# Designing an antibody against tRNA-specific adenosine deaminase

A protein surface that mixes charged, polar and nonpolar groups poses a chemical dilemma. A binder gains by covering nonpolar atoms, but it also strips water from their polar neighbors, which then need new partners. This site on tRNA-specific adenosine deaminase from Hyphomicrobiales is such a surface, formed mostly by helices and loops.

Target sequence: MELAMEEAIKAQGAGEVPIGALVVHKDGEVISRAYNLTKTTYDPSAHAEINALRIATSKIENNILKDYDLYVTLEPCLMCTVAITNARIRRLYFGAYANQQNEFTSSESARYLSSQECNHRPDIYGGILEIQNRELIKSFFQSKREG

The binder is an antibody Fv, made of heavy-chain and light-chain variable domains. Residues are numbered sequentially along each chain.

Starting design: VH: EVQLVQSGPELKKPGASVKVSCKASGYTFRLFAINWVRQAPGQGLEWMGWIIIILDKPTYADDFKGRFVFSLDTSVSTAYLQISSLKAEDTAVYYCERRNQDSNWGQGTLVTVSS VL: DIQVTQSPSSLSASVGDRVTITCITSTDTNGVLNWYQQKPGKVPKLLISGARNLQPGVPSRFSGSGSGTDFTLTISSLQPEDVATYYCLQPFELPYTFGQGTKVEIK

Predicted structure:
């Protein structure tokens, strides 16, 4: 998670929402590192998770990442959750929860993962360095109000 | 208002050490990185590295691995650059910078190394 | 490491001229490139982030463009207060790298 937070700080410096992601082989090798670039690229789908998945699949020349874990500093949105399942990611680790209730099980992503449309479900672990990741995200929105 | 205030100019002999301070105010210090940038007289800007305060993790550009050490005192919202075994080529202005959606620079610290 | 090549190293132009400064990176930075202005005897100041996003208070005669590896800073009508050295920075991938700088002067 610390390397994903480093990516989030890069996003912060670029004026993006401070979200970072990694794709890591089950043996510990970091295959890709990415951060949010939606504003910079004028691409609303250019989330940290999507960018990390694209880099990883291109690097290994395979669209399936079954032996790979994804780390992301914020709970993935529904778009990114679907992309994670399409890539057959083994484990999903995330930092801050998307809602103030800190509950993944009631999210749209959790409902998709339980649905008939979902053919693959990663093991999911949330709340990793949650306070630090939440504070980074808050700092972005606080500076927007001041600017 | 965001401010970075650096320590004053230093005159040193080769082989000595120097510690430049950068005191931050007007924002939550630990939530941002501090970059260090060097500018030798009449030369361009060089990124020396940064320190991620929340992780207490420095990263150095290759030319600055070794004699250059970044450190923190979060109790007084201050970052430090220490240069050991000073050489004449270390003569430069050293800046600290916080980058967010904007960019805030310290006023610079001139370090002069001469015999 | 991503290498950054800035051109020209210096230029001299008349008040009102259009000025163009180019920055080329060795690797695609996905539009992540900053432009800085340093007036004589002053600290550097961020003008443009993310290749094209003008900072608050920066005159509209400054603009940035480019993507991939090729980036441009443009001053549409050069003014006397624009005498400075301009730097690009790639803050996309560590280690971050500055361009060599472009010194802009008035004829």
């Amino acid at each position: 998670m610390e390397l994903a937070m480093e990516e989030a700080i890069k996003a912060q410096g670029a004026g993006e929402v401070p979200i970072g992601a990694l794709v890591v082989h089950k043996d510990g090798e970091v295959i890709s590192r990415a951060y949010n670039l939606t504003k910079t690229t004028y691409d609303p789908s250019a989330h940290a998770e999507i960018n990390a998945l694209r880099i990883a699949t291109s690097k290994i020349e395979n669209n399936i990442l079954k032996d790979y874990d994804l780390y992301v500093t914020l709970e993935p949105c529904l778009m990114c959750t679907v992309a994670i399942t399409n890539a057959r990611i083994r484990r999903l680790y995330f930092g801050a929860y998307a809602n103030q209730q800190n509950e993944f099980t009631s999210s749209e992503s959790a409902r998709y993962l339980s649905s008939q449309e979902c053919n693959h479900r990663p093991d999911i672990y949330g709340g990793i360095l949650e306070i630090q990741n939440r504070e980074l995200i808050k700092s972005f929105f606080q500076s927007k109000r001041e600017g | 208002e965001v401010q970075l205030v650096q320590s004053g100019p230093e005159l040193k002999k080769p082989g000595a050490s120097v510690k430049v301070s950068c005191k931050a105010s007007g924002y939550t210090f630990r939530l941002f990185a501090i970059n260090w940038v060097r500018q030798a007289p009449g030369q361009g800007l060089e990124w020396m590295g940064w320190i991620i305060i929340i992780l207490d993790k420095p990263t150095y550009a290759d030319d600055f691995k070794g004699r250059f050490v970044f450190s923190l005192d979060t109790s007084v919202s201050t970052a430090y650059l220490q240069i050991s075994s000073l050489k004449a080529e270390d003569t430069a202005v050293y800046y600290c910078e916080r980058r967010n959606q904007d960019s805030n620079w310290g006023q610079g610290t001139l370090v002069t190394v001469s015999s | 490491d991503i290498q950054v090549t800035q051109s020209p190293s210096s230029l001299s132009a008349s008040v009102g001229d259009r000025v163009t400064i180019t920055c080329i990176t060795s690797t695609d930075t996905n539009g992540v490139l900053n432009w800085y202005q340093q007036k004589p005897g002053k600290v550097p100041k961020l003008l443009i982030s993310g290749a094209r996003n003008l900072q608050p208070g920066v005159p509209s005669r400054f603009s940035g463009s480019g993507s991939g590896t090729d980036f441009t800073l443009t001053i549409s009508s050069l003014q006397p207060e624009d005498v400075a050295t301009y730097y690009c920075l790639q803050p996309f991938e560590l280690p971050y790298t500055f361009g060599q700088g472009t010194k802009v002067e008035i004829k």

All structures are modelled and all binding effects are predicted from them, not measured. Each variant is made from the running best, initially the starting design, and compared with it.

## Heavy-chain Arg99 to Ser

Arg99, in the antibody loop CDR-H3, rests against target Gly13. In silico, swapping it for serine should lower affinity for the target.

Ser99 only grazes target Gln12 and Gly13, although heavy-chain Gln101 picks up contact with target Ala14. Serine is probably too short to cover the surface that arginine reaches. Arg99 stays.

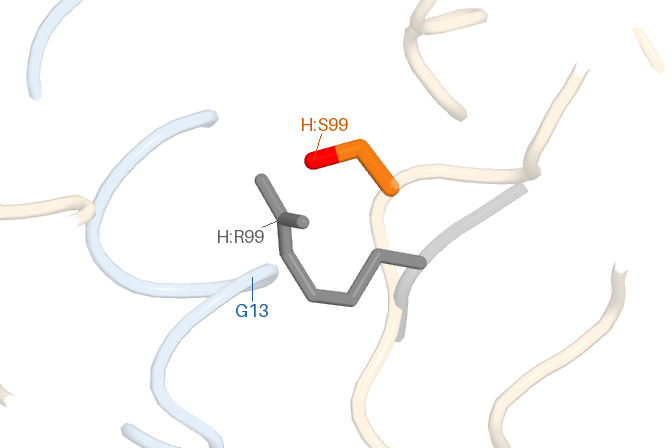
Heavy-chain Arg99 to Ser beside target Gly13, with the old side chain gray, the new one orange and the target blue. In every panel, a dashed line is a polar contact in that particular model; the text goes by what most predictions agree on, which may be fewer bonds.

## Heavy-chain Leu31 to Lys

In CDR-H1, Leu31 lies against target Glu135 and hydrogen-bonds through its backbone to target Gln12. In the model, lysine here renders the binder far less sticky toward the target.

The variant cannot be placed reliably on the target, so contacts offer no explanation. A nearby glutamate is evidently no guarantee that a positive charge will help. The swap is dropped.

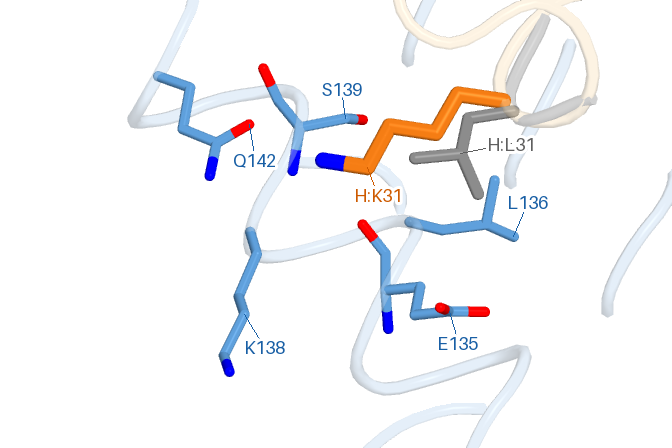
Heavy-chain Leu31 to Lys, laid onto the earlier design's pose, with target Glu135, Leu136, Lys138 and Ser139.

## Heavy-chain Leu31 to Phe

Here the same leucine, with its contacts to target Gln12 and Glu135, becomes phenylalanine. Predicted binding is diminished by the swap.

Phe31 keeps both contacts and adds target Ser139, while heavy-chain Ile52 gains target Ile9. These additions do not explain the loss. Taken with lysine, the result suggests that the position suits leucine's branched, nonpolar shape, and Leu31 is kept.

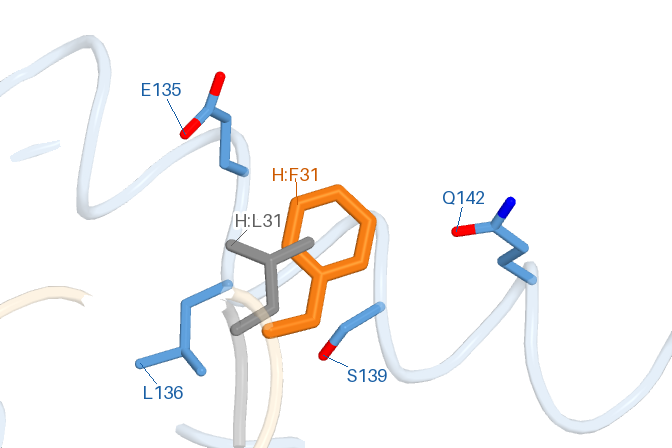
Heavy-chain Leu31 to Phe, with target Glu135, Leu136, Ser139 and Gln142.

## Heavy-chain Ile54 to Val

Ile54 in CDR-H2 touches target Met5 and Gln132. By calculation, shortening it to valine should lower affinity.

Val54 still meets Gln132 but no longer reaches Met5. Valine has the same branch point and one carbon fewer, so lost nonpolar contact is the likely cost. Isoleucine remains.

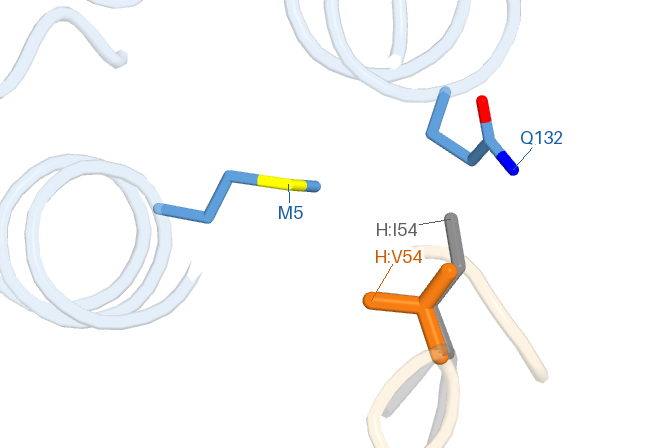
Heavy-chain Ile54 to Val, with target Met5 and Gln132.

## Light-chain Asn30 to Gly

Asn30 in CDR-L1 brushes target Leu37, Thr40 and Thr41. As modelled, the swap to glycine makes the binder less sticky.

Gly30 retains only faint contact with the threonines, while heavy-chain Ile52 gains target Ile9. Removing the side chain may sacrifice a useful edge contact or make the loop more flexible and costlier to order. The running best is unchanged.

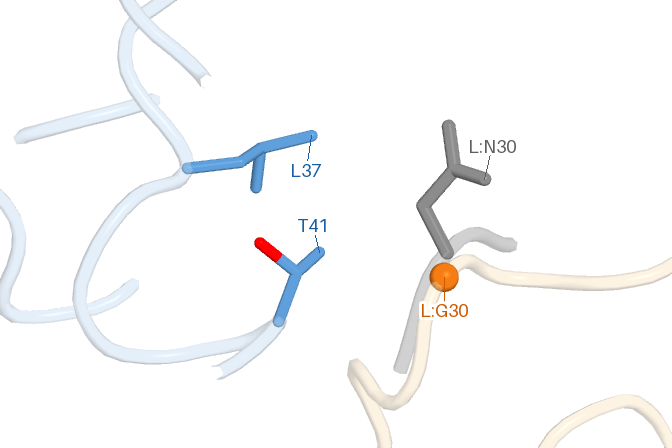
Light-chain Asn30 to Gly, with target Leu37 and Thr41.

## Light-chain Leu94 to Lys

This variant puts lysine in place of Leu94, a CDR-L3 residue that leans on target Lys10. Computed binding is greatly diminished.

No dependable arrangement of the complex emerges, so any explanation is tentative. Leucine can lie along the hydrocarbon stem of the target's lysine, whereas another lysine would bring like charges together. Leu94 stays.

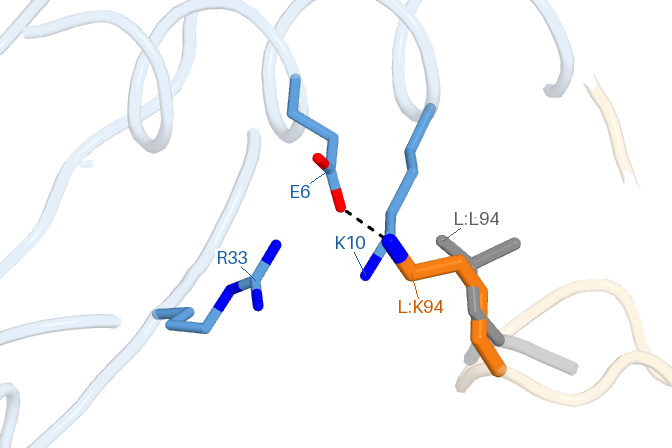
Light-chain Leu94 to Lys, with target Glu6, Lys10 and Arg33.

## Heavy-chain Gln101 to Asn

Gln101 in CDR-H3 contacts target Gly15 and Phe140. In silico, the shorter amide of asparagine should leave affinity about the same.

Asn101 keeps Gly15 and loses Phe140, which suggests that reaching the aromatic ring brings little net benefit. The swap is not carried forward.

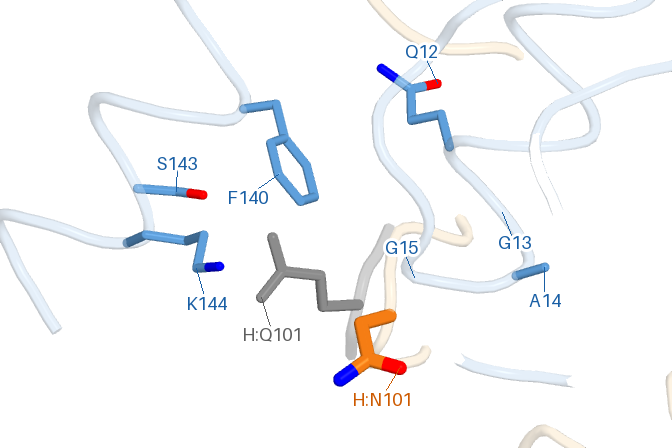
Heavy-chain Gln101 to Asn, with target Gln12 through Gly15 and Phe140.

## Light-chain Phe92 to Tyr

Phe92 in CDR-L3 sits against target Tyr35 and also hydrogen-bonds to it through the backbone. In the model, tyrosine leaves the binder about as sticky as before.

Tyr92 preserves the packing without the hydrogen bond. The aromatic ring common to both residues may be what matters most. The running best keeps phenylalanine.

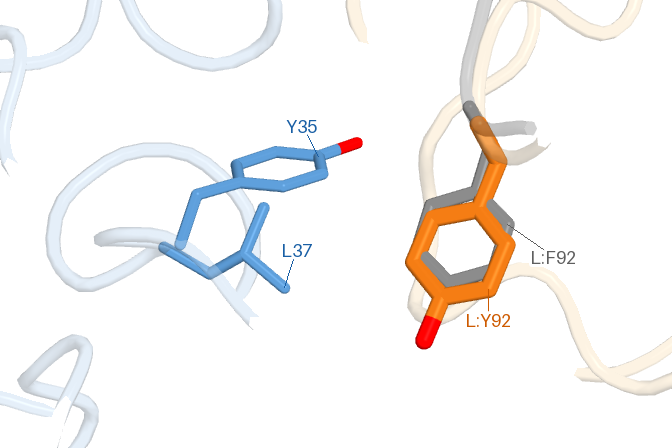
Light-chain Phe92 to Tyr, with target Tyr35 and Leu37.

## Light-chain Gly31 to Asn

Here Gly31 of CDR-L1, in slight contact with target Thr40, becomes asparagine. Predicted binding is enhanced by the swap.

Asn31 settles against Thr40 and hydrogen-bonds to its backbone, while light-chain Arg52 gives up its own bond to that backbone. Light-chain Asn30 also gains firmer contact with target Thr41. The short amide probably helps by satisfying a backbone polar group while filling space beside it. This variant becomes the running best.

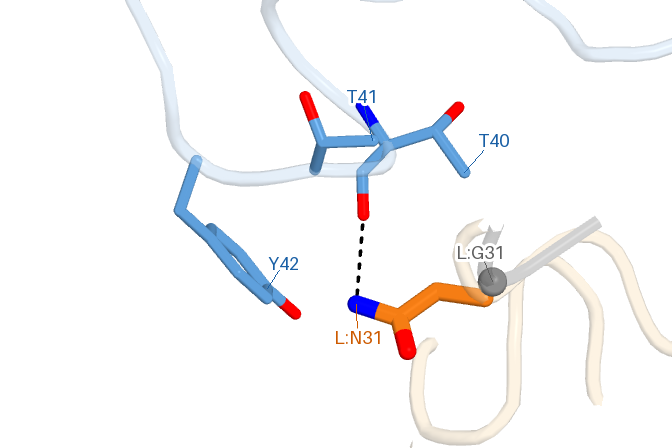
Light-chain Gly31 to Asn, with target Thr40, Thr41 and Tyr42.

## Heavy-chain Leu55 to Arg

In the running best, Leu55 of CDR-H2 rests on target Glu2. By calculation, arginine here should lower affinity sharply.

Yet Arg55 keeps that contact and forms salt bridges with target Glu2 and Glu6. Heavy-chain Gln101 also gains contact with target Phe140 and a hydrogen bond to target Ser143. The contacts do not account for the result. Possibly the bridges fail to repay the cost of dehydrating the charges, or arginine competes with heavy-chain Lys57, which pairs with Glu6 in the starting design. Leucine is retained.

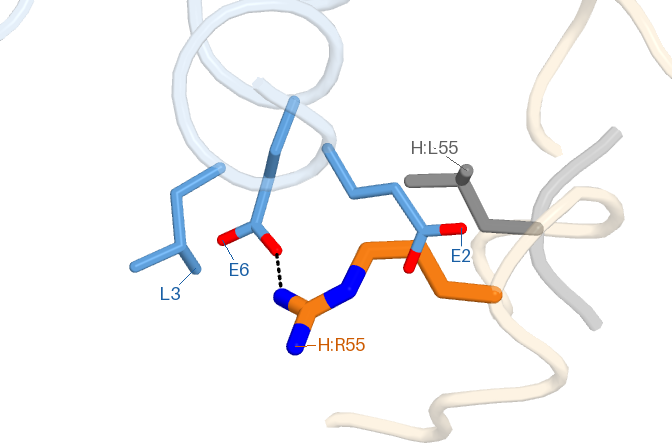
Heavy-chain Leu55 to Arg, with target Glu2, Leu3 and Glu6.

## Light-chain Asn30 to Ser

Asn30 now lies against target Leu37 and Thr41. As modelled, serine makes the binder neither appreciably more nor less sticky.

Ser30 merely skims target Leu37, Thr40 and Thr41. Since glycine fares worse and serine does not, having a small side chain to restrain the loop may matter more than close packing. Asn30 stays.

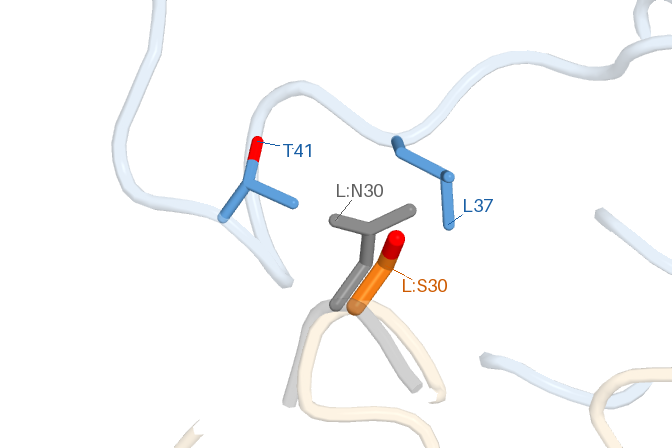
Light-chain Asn30 to Ser, with target Leu37 and Thr41.

## Heavy-chain Phe32 to Tyr

This swap adds a hydroxyl to Phe32, a CDR-H1 residue touching target Gln12. Computed binding is essentially unaffected.

Tyr32 makes the same contact and finds no hydrogen-bond partner on the target, so the ring presumably does the work. The swap is set aside.

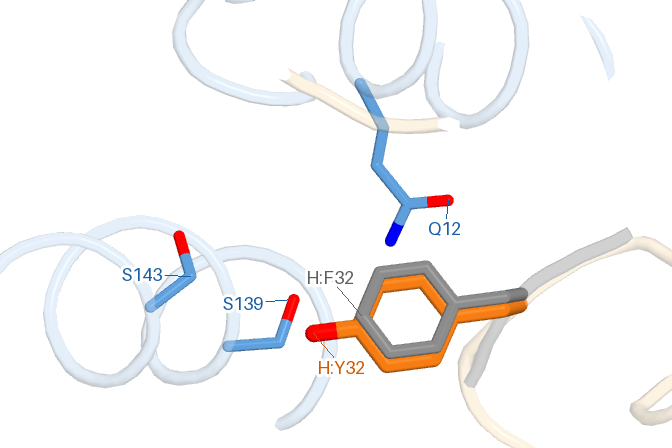
Heavy-chain Phe32 to Tyr, with target Gln12, Ser139 and Ser143.

## Light-chain Tyr96 to Asp

Tyr96 in CDR-L3 makes glancing contact with target Lys10. In silico, replacing it with aspartate should lower affinity.

Asp96 has no lasting contact with the target, despite the lysine's opposite charge. It may be too short to reach, and the lost ring may have supported neighboring antibody loops. Tyrosine remains.

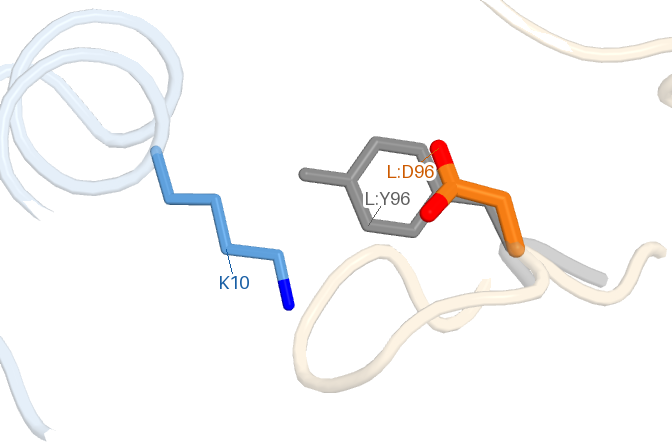
Light-chain Tyr96 to Asp, with target Lys10.

## Heavy-chain Asn100 to His

Asn100 in CDR-H3 lightly contacts target Gln12, Gly13 and Ser143. In the model, histidine leaves the binder's stickiness about unchanged.

His100 hydrogen-bonds to Ser143. Such a bond replaces bonds to water, which may explain why it yields no clear gain. The running best keeps asparagine.

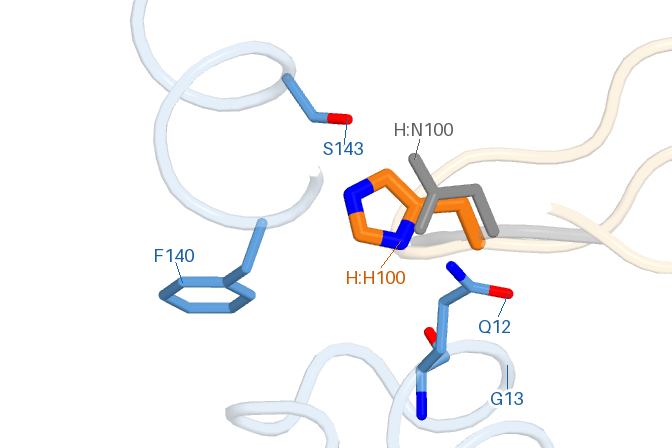
Heavy-chain Asn100 to His, with target Gln12, Gly13, Phe140 and Ser143.

## Heavy-chain Asp102 to Lys

Here the charge is reversed at Asp102, a CDR-H3 residue with no persistent target contact. Predicted binding is enhanced by the lysine.

Lys102 itself only brushes target Glu146 and Gly147. Elsewhere on the heavy chain, Arg98 gains a salt bridge with target Glu146, Arg99 hydrogen-bonds to the backbone of target Gly13, and Leu31 reaches target Ser139. The reversal probably makes the loop more compatible with the target's acidic end and may free Arg98 to pair with it. Lys102 joins light-chain Asn31 in the running best.

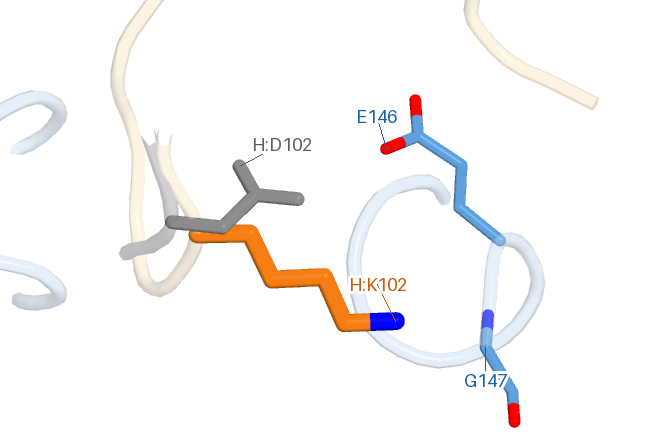
Heavy-chain Asp102 to Lys, with target Glu146 and Gly147.

## Heavy-chain Gln101 to Gly

At this stage Gln101 rests against target Gly15. By calculation, removing its side chain should raise affinity.

Gly101 forms backbone-to-backbone hydrogen bonds with target Gln12 and Gly13. In exchange, heavy-chain Arg99 loses its bond to target Gly13, heavy-chain Ile54 loses target Met5, and light-chain Asn30 loses target Thr41. Since shortening to asparagine makes little difference, the gain likely depends on the close approach or unusual backbone angles that glycine allows. The swap is carried forward.

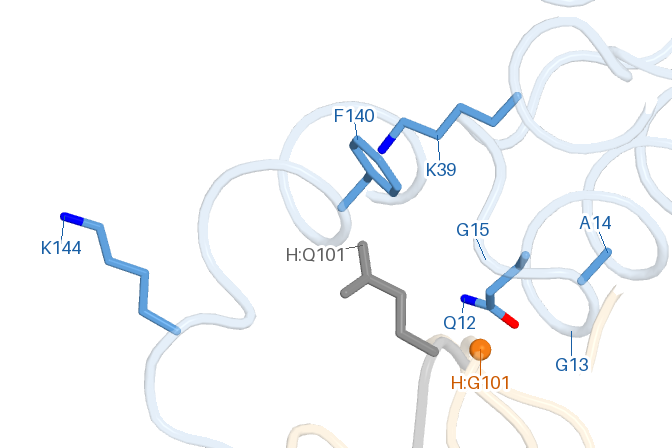
Heavy-chain Gln101 to Gly, with target Gln12 through Gly15 and Phe140.

## Light-chain Asn30 to Gly, beside Asn31

Asn30, which touches target Leu37, is again swapped for glycine, now with light-chain Asn31 next to it. As modelled, this renders the binder less sticky.

Gly30 holds no consistent contact with the target. Light-chain Asn53 gains a hydrogen bond to target Tyr42, but light-chain Phe92 loses its packing against target Tyr35. As before, glycine may loosen the loop, here apparently shifting other contacts too. Asn30 is kept.

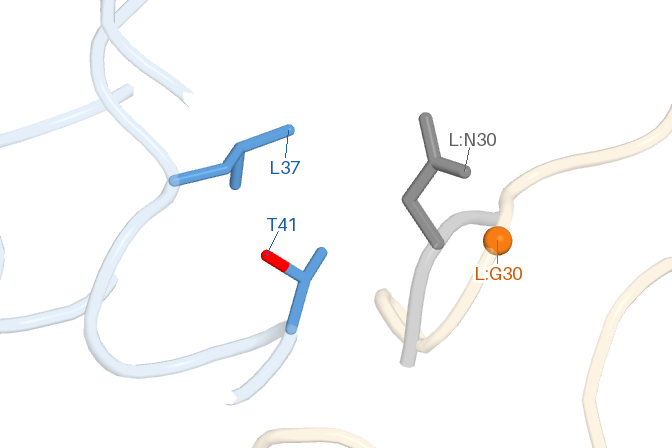
Light-chain Asn30 to Gly, shown with target Leu37 and Thr41.

## The final design

The best design overall carries light-chain Gly31 to Asn, heavy-chain Asp102 to Lys and heavy-chain Gln101 to Gly. It is predicted to bind far better than the starting design, and its interface is modelled with confidence.

Final design: VH: EVQLVQSGPELKKPGASVKVSCKASGYTFRLFAINWVRQAPGQGLEWMGWIIIILDKPTYADDFKGRFVFSLDTSVSTAYLQISSLKAEDTAVYYCERRNGKSNWGQGTLVTVSS VL: DIQVTQSPSSLSASVGDRVTITCITSTDTNNVLNWYQQKPGKVPKLLISGARNLQPGVPSRFSGSGSGTDFTLTISSLQPEDVATYYCLQPFELPYTFGQGTKVEIK

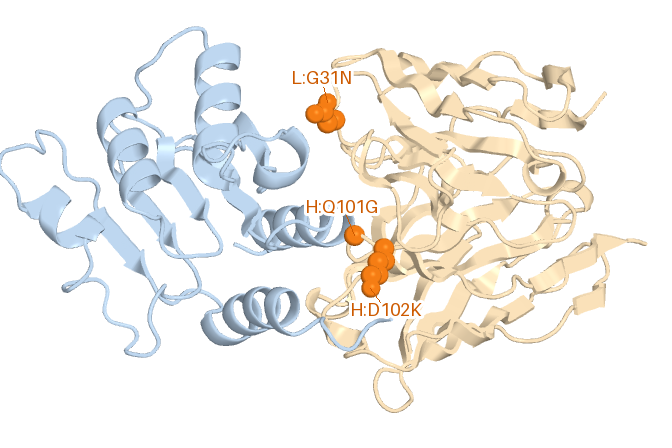
The whole final complex, with the target pale blue, the binder pale orange and the side chains that differ from the start as orange spheres.

## What this target wants from a binder

Along the target's helices, the predictions favor branched nonpolar side chains, even beside charged residues. These are heavy-chain Leu31 against target Glu135, Leu136 and Ser139, heavy-chain Ile54 against target Gln132, heavy-chain Leu55 against target Glu2 and Met5, and light-chain Leu94 against target Lys10. Either Phe or Tyr serves at heavy-chain 32 and light-chain 92. Heavy-chain Trp50 and Ile52 add packing, and heavy-chain Arg30 and Lys57 pair with target Glu135 and Glu6 respectively, though no variant tests them.

In heavy-chain CDR-H3, the predictions favor the long Arg99, glycine at 101 for backbone pairing with target Gln12 and Gly13, and positive charge near target Glu146. In the final model, Arg98 forms the salt bridge to that glutamate while Lys102 hydrogen-bonds to its backbone. On the light chain, small polar residues are favored: Asn31 at the backbone of target Thr40, and Asn or Ser at position 30.

The predictions disfavor lysine at heavy-chain 31 or light-chain 94 and arginine at heavy-chain 55 most strongly. They also argue against Phe31, Val54 and Ser99 on the heavy chain, and Gly30 and Asp96 on the light chain. A new salt bridge or hydrogen bond does not by itself ensure better predicted binding, so each swap is best judged by its effect on the whole interface.